# Editing a minibinder against a CoA-binding domain protein

The target is a bacterial CoA-binding domain-containing protein, possibly one domain of a longer chain. The site of interest combines a helix with neighbouring loops and strands.

Target sequence: MGKPTVAIIGASADRQKYGNKSVRAHLKQGYDVYPVHPTESSIEGLTAYPSLEQVPSKQLDRISVYVPPEVGIQLLEQIRNRGANEVWFNPGSESPDLLARAKELGLNVIQACSIIAIGESPSDHPE

Starting binder, 64 residues: SPKKIVKKAIKKYKKKGIPFKVAAKKVIKLMKKLGLSKKNIKRYLELLKAFWKHGDDEILDYFP

This is the structural model for those sequences.
């Protein structure tokens, strides 16, 4: 009965980006949040990880994706290998090809806004 | 480094307004000249297309 866990792919230090708003919203809702970004080492005061493999949690409840689908396709094997109970593709991150490939890999794909799903609003997390 | 050189060229081509197809040919040629892995050419082209489409500089961070 620990805190829910989320890895945010495409987390950003830029507070205008939804990948940043998602970090802040999940923190507010009591998640253990693992920002994932290939080059940033810190996002919103949290350690950021260059890949899902380096995320220290043993189990992820969610992986939430904020990168364009062309980037997301490049990351699908990493997502499969790490695993999570749910894999969320937020608006702007999905494409028919990406979703078909994710489903073929057996991922539990959800197409929705992760921020709204946890009872938050992007507008409540300004720049 | 070869990766840094290629990313610098990609930014230059985008800023100049070079069409994606022309930029893709130039990037492939540069990668081959610098000895970058053939397995990464396909990944670079997909990410290059995304960069031309979205214009988001953060995409450059995902080039392998």
């Amino acid at each position: 009965m620990g805190k829910p866990t989320v890895a945010i792919i495409g987390a950003s230090a830029d507070r205008q980006k939804y990948g940043n708003k998602s970090v802040r919203a999940h923190l507010k809702q009591g998640y253990d949040v693992y920002p994932v970004h290939p080059t940033e080492s810190s996002i919103e005061g949290l350690t950021a990880y260059p890949s899902l493999e380096q995320v220290p949690s043993k189990q992820l409840d969610r992986i939430s994706v904020y990168v364009p689908p062309e980037v997301g396709i490049q990351l699908l094997e990493q997502i499969r290998n790490r695993g999570a109970n749910e894999v969320w593709f937020n608006p702007g991150s999905e494409s028919p090809d990406l979703l078909a490939r994710a489903k073929e890999l057996g991922l539990n794909v959800i197409q929705a806004c992760s921020i709204i799903a946890i009872g938050e609003s992007p507008s409540d997390h300004p720049e | 480094s070869p990766k840094k050189i290629v990313k610098k060229a990609i930014k230059k081509y985008k800023k100049k307004g070079i069409p994606f197809k022309v930029a893709a040919k130039k990037v492939i040629k540069l990668m081959k000249k610098l000895g970058l892995s053939k397995k990464n050419i396909k990944r670079y082209l997909e990410l290059l297309k995304a960069f031309w489409k979205h214009g988001d500089d953060e995409i450059l961070d995902y080039f392998p």

All structures and binding effects here are computed rather than measured, and may be mistaken. Every edit is to the binder, and each variant is built from and compared with the best design so far.

## 1. p.Arg43Asn and p.Ala50Tyr

The starting design has no reliably modelled placement on the target, so its contacts are unknown. Do p.Arg43Asn and p.Ala50Tyr, both in helix 3, raise binding?

They don't; predicted binding falls. The placement remains uncertain, leaving no contacts to explain why.

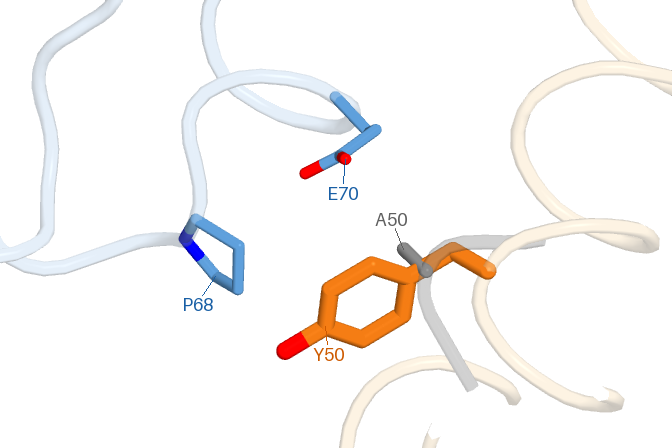
The p.Ala50Tyr edit, with the old side chain gray, the new one orange, and target Pro68 and Glu70 blue. Only one of the repeated predictions is pictured each time, with dashes for its possible hydrogen bonds; the text follows the consensus of the predictions, so the two can differ.

## 2. p.Arg43Lys

Does p.Arg43Lys, which keeps the positive charge, give better affinity than the starting design?

No, predicted affinity is about equal, and the edit is dropped. Lys43 only grazes target Gln74, probably too lightly to matter.

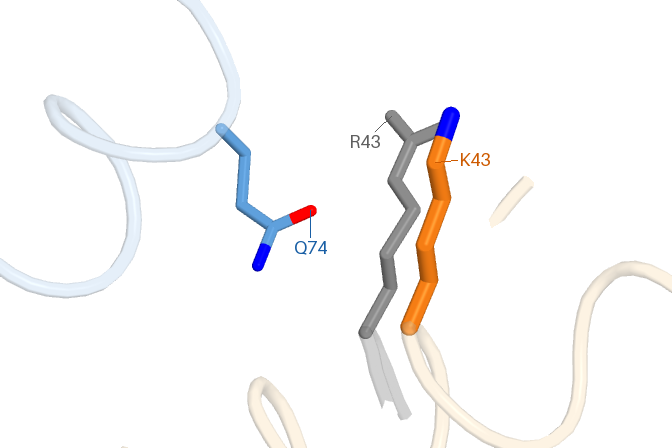
The p.Arg43Lys edit with target Gln74.

## 3. p.Ala50Met and p.Glu58Pro

Is it true that p.Ala50Met in helix 3 and p.Glu58Pro in helix 4 cost some binding?

True, the prediction is a loss. No dependable pose emerges. Proline may disturb the helix, but the two effects cannot be separated.

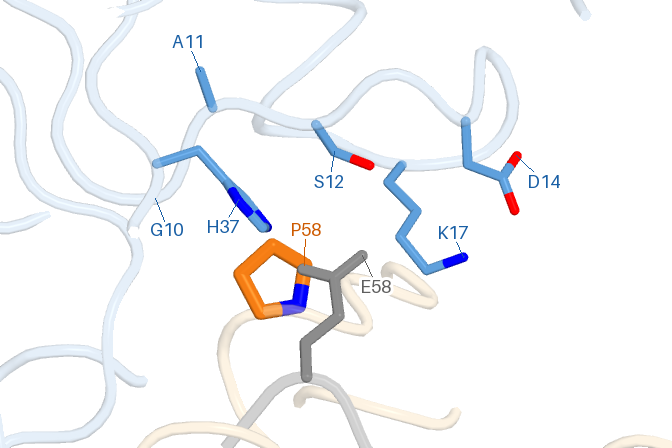
The p.Glu58Pro edit with target Gly10, Ser12, Lys17 and His37.

## 4. p.Arg43Tyr and p.Glu58Trp

Do p.Arg43Tyr and p.Glu58Trp, which trade charges for aromatic rings, reduce affinity?

Yes, computed affinity drops. The complex is again too uncertain to show a cause.

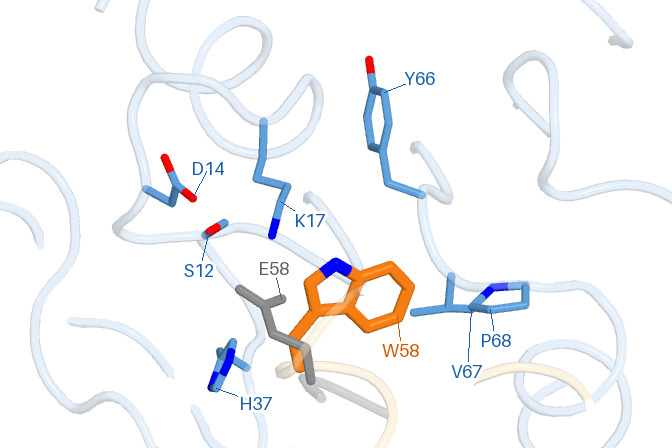
The p.Glu58Trp edit with target Lys17, His37, Tyr66 and Pro68.

## 5. p.Glu58Lys

What's the verdict on p.Glu58Lys, a lone charge reversal?

Unfavorable: predicted binding is weaker. There are no trustworthy contacts, but losses in every variant that replaces Glu58 suggest its negative charge is useful.

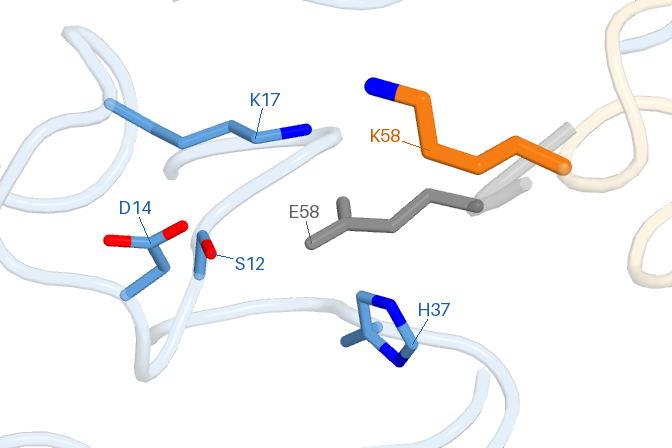
The p.Glu58Lys edit with target Ser12, Asp14, Lys17 and His37.

## 6. p.Glu46Met and p.His54Glu

What happens to binding with p.Glu46Met and p.His54Glu, both in helix 3?

It is predicted to rise, and both edits are kept. The binder now takes a defined pose, with Met46 against target Ile73 and Glu54 against target Pro68. Methionine plausibly suits the nonpolar isoleucine better than glutamate does, though either edit could supply the gain.

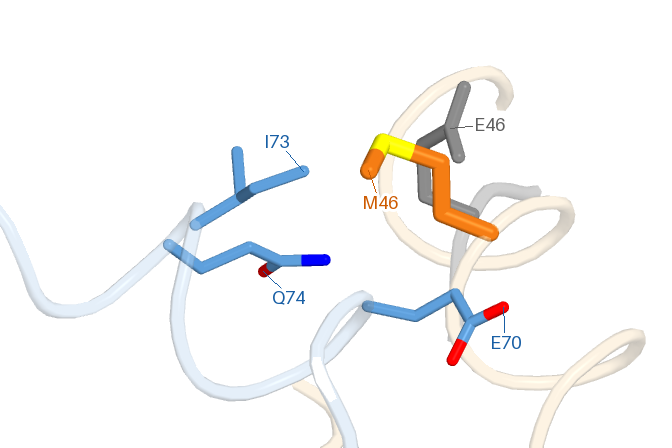
The p.Glu46Met edit with target Glu70, Ile73 and Gln74.

## 7. p.Leu47Thr

Binder Leu47, in helix 3, rests against target Val71 and Gln74. Does p.Leu47Thr give better affinity?

Yes, modelled affinity improves, and the edit stays. Thr47 hydrogen-bonds to target Gln74, while binder Met46, Ala50 and Asp61 gain contact with target Gln74, Pro68 and His37, respectively. The smaller, polar side chain may let the binder settle closer.

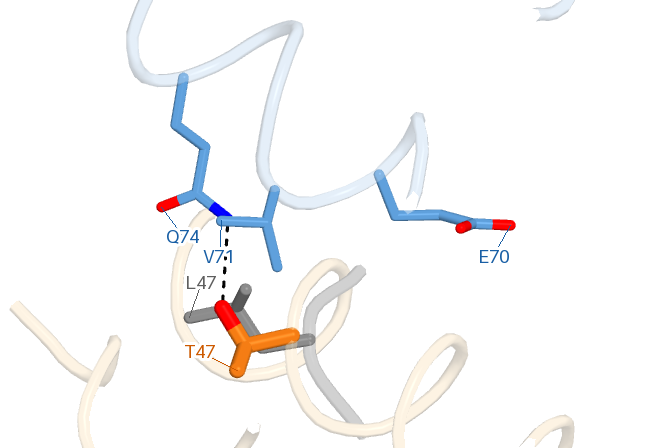
The p.Leu47Thr edit with target Glu70, Val71 and Gln74.

## 8. p.Asp61Ile

Binder Asp61, in helix 4, lies against target His37 and Thr39. Does p.Asp61Ile improve on the affinity of the best design so far?

No, predicted affinity is far poorer, and the pose becomes uncertain. A branched, nonpolar side chain probably suits these polar loop residues badly.

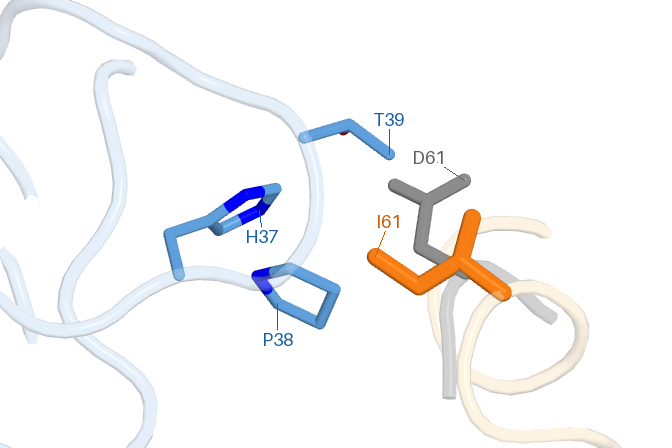
The p.Asp61Ile edit with target His37, Pro38 and Thr39.

## 9. p.Arg43Lys and p.Asp61Leu

Binder Arg43 touches and hydrogen-bonds to target Gln74, and binder Asp61 meets target His37 and Thr39. True or false: p.Arg43Lys with p.Asp61Leu costs binding?

True, computed binding falls. Lys43 touches Gln74 without the hydrogen bond, Leu61 shifts to target Pro38, and binder Glu58 loses its hydrogen bond to target Ser12. Variant 8 makes the loss of aspartate a likely contributor, though it is not isolated here.

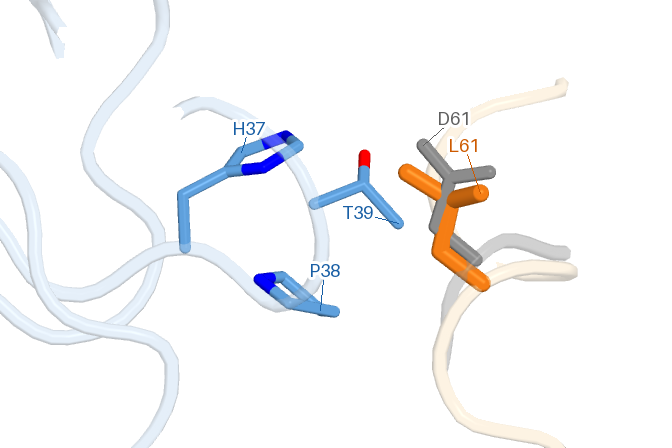
The p.Asp61Leu edit with target His37, Pro38 and Thr39.

## 10. p.Ala50Leu

Binder Ala50 sits against target Pro68 and Glu70. Does p.Ala50Leu reduce affinity?

Yes, predicted affinity drops sharply, and no reliable pose remains. Space here is probably tight, which would also fit the losses in the variants carrying Tyr50 or Met50.

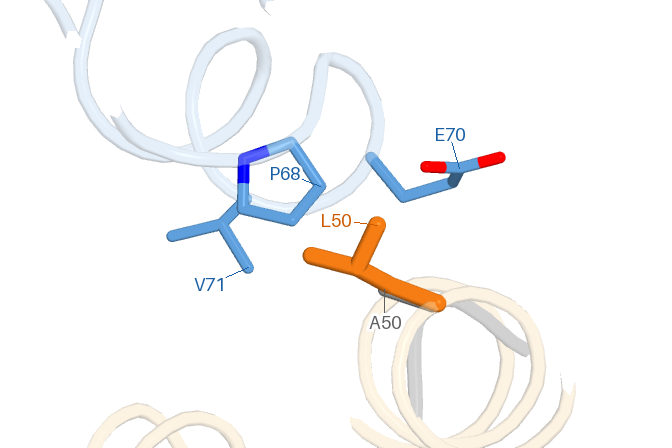
The p.Ala50Leu variant laid onto the earlier design's pose, with target Pro68, Glu70 and Val71.

## 11. p.Lys53Arg

Binder Lys53, in helix 3, forms a salt bridge with target Glu70. What's the verdict on p.Lys53Arg?

Favorable: modelled binding is stronger, and the edit is carried forward. Arg53 makes the same bridge, so the contacts alone don't explain the gain. Its broad guanidinium group may engage the carboxylate better.

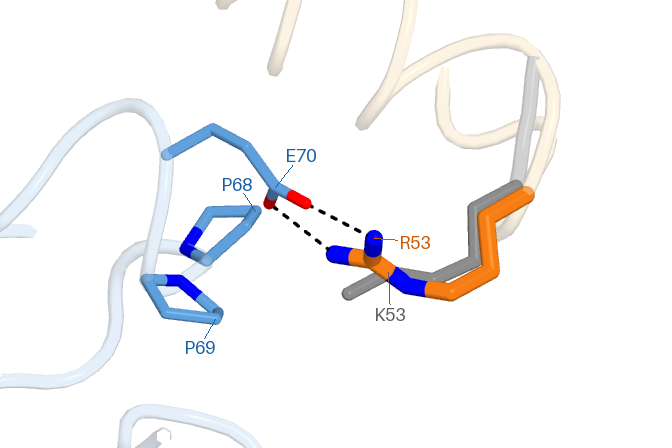
The p.Lys53Arg edit with target Pro68, Pro69 and Glu70.

## 12. p.Arg53Tyr

What happens to binding when p.Arg53Tyr replaces the arginine paired with target Glu70?

It is expected to fall steeply. The binder can no longer be placed with confidence, plausibly because neutral tyrosine cannot form the salt bridge that lysine and arginine both provide.

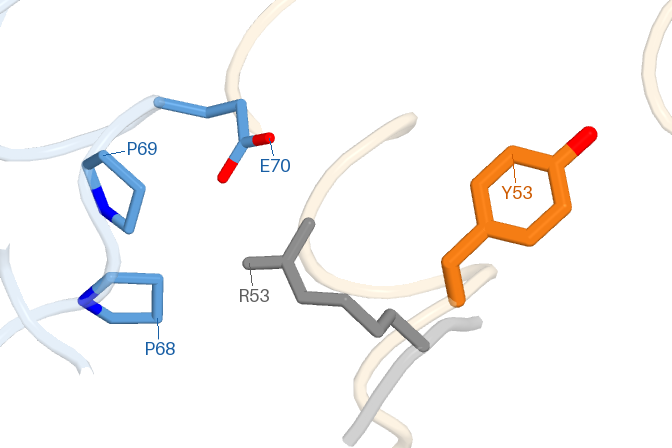
The p.Arg53Tyr edit with target Pro68, Pro69 and Glu70.

## 13. p.Arg43Lys and p.Tyr62Trp

Binder Arg43 hydrogen-bonds to target Gln74, while binder Tyr62, in helix 4, contacts target Pro38, Val67 and Val71. Do p.Arg43Lys and p.Tyr62Trp raise binding?

They do in the prediction, and both are kept. Lys43 lies against Gln74 and makes a backbone hydrogen bond with it. Trp62 retains tyrosine's partners and adds target Ile9, Gly10, His37 and Leu75. The larger ring may fill this mostly nonpolar patch better, but the gain belongs to the pair.

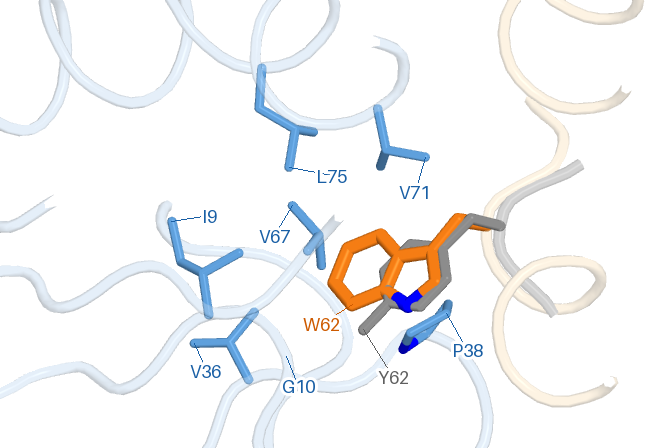
The p.Tyr62Trp edit with target Ile9, Pro38, Val67, Val71 and Leu75.

## 14. p.Trp62Tyr

Binder Trp62 spans that broad patch. Does p.Trp62Tyr, with Lys43 retained, give better affinity?

No, predicted affinity is about equal, so Trp62 stays. Tyr62 again contacts only target Pro38, Val67 and Val71. Either ring apparently serves, and tryptophan's extra contacts alone do not explain the previous gain.

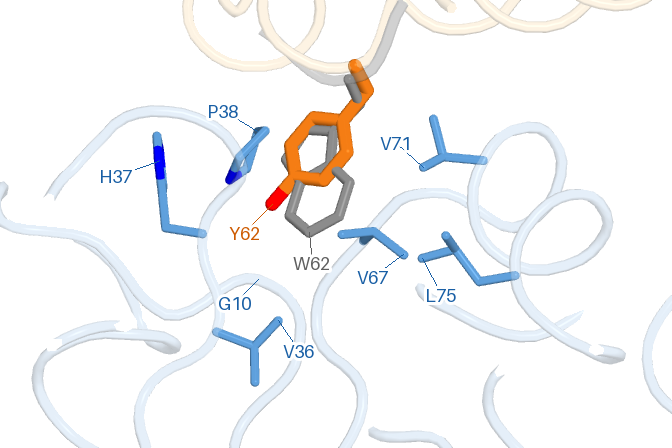
The p.Trp62Tyr edit with target Pro38, Val67, Val71 and Leu75.

## 15. p.Met31Leu and p.Lys49Thr

Binder Met31, in helix 2, has no lasting contact with the target, and Lys49, in helix 3, just brushes target Glu70. Is it true that p.Met31Leu and p.Lys49Thr cost binding?

False; predicted binding improves, and both edits are kept. Leu31 still lacks a steady target partner and Thr49 only skims Glu70, so the contacts leave this gain unexplained.

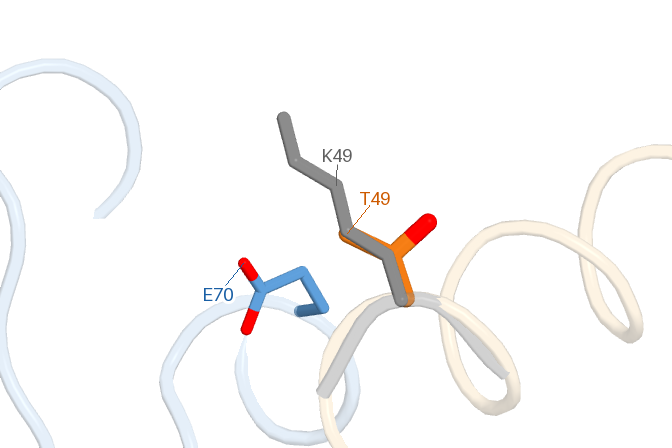
The p.Lys49Thr edit with target Glu70.

## 16. p.Thr47Tyr and p.Pro64Thr

Binder Thr47 hydrogen-bonds to target Gln74, which the binder's terminal Pro64 lightly touches. Do p.Thr47Tyr and p.Pro64Thr reduce affinity?

Yes, computed affinity falls. Tyr47 presses against target Glu70, Val71 and Gln74 without the hydrogen bond, and Thr64 grazes target Pro38. Binder Lys43 loses its backbone bond to Gln74, Met46 its contact with Gln74, and Glu58 its hydrogen bond to target His37. The bulky ring may wedge the surfaces apart, though neither edit is tested alone.

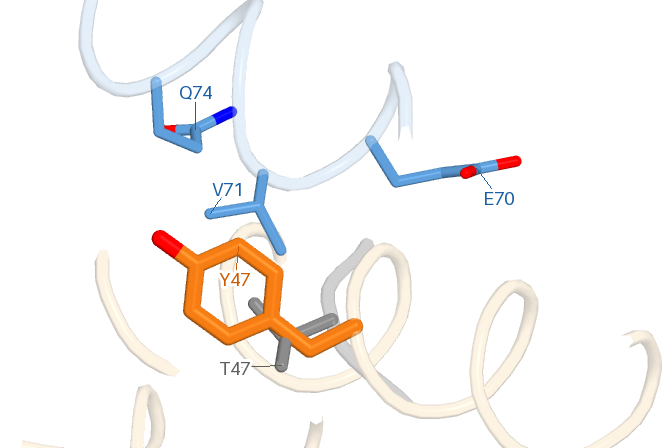
The p.Thr47Tyr edit with target Glu70, Val71 and Gln74.

## Which design comes out best?

Variant 15 does, with predicted binding far better than the start and a confidently modelled interface. It carries p.Met31Leu, p.Arg43Lys, p.Glu46Met, p.Leu47Thr, p.Lys49Thr, p.Lys53Arg, p.His54Glu and p.Tyr62Trp.

Final sequence: SPKKIVKKAIKKYKKKGIPFKVAAKKVIKLLKKLGLSKKNIKKYLMTLTAFWREGDDEILDWFP

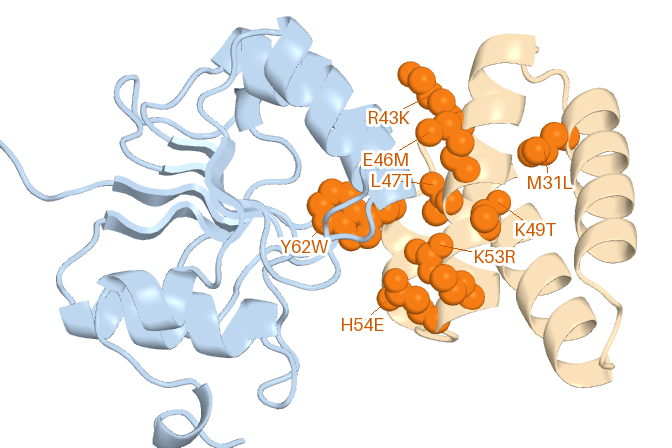
The final complex, with the target pale blue, the binder pale orange, and side chains that differ from the start as orange spheres.

## What does this target want from a binder?

The predictions favor an interface carried by binder helices 3 and 4. In helix 3, they favor a small polar residue at 47 to hydrogen-bond with target Gln74, tiny alanine at 50 against target Pro68, and a positive charge at 53, preferably arginine, for target Glu70. Binder Met46 and Glu54, favored as a pair, meet target Ile73 and Pro68, while binder Lys43 also engages Gln74.

In helix 4, they favor tryptophan or tyrosine at 62 over target Pro38, Val67 and Val71, with acidic residues nearby. Binder Asp61 rests against target His37. Binder Glu58 hydrogen-bonds to target Ser12 and His37 and forms a salt bridge with target Lys17, which also pairs with the binder's loop residue Asp56.

The predictions argue against bulk at binder position 50 and probably 47, nonpolar replacements at 61, and giving up the charge at 53 or 58.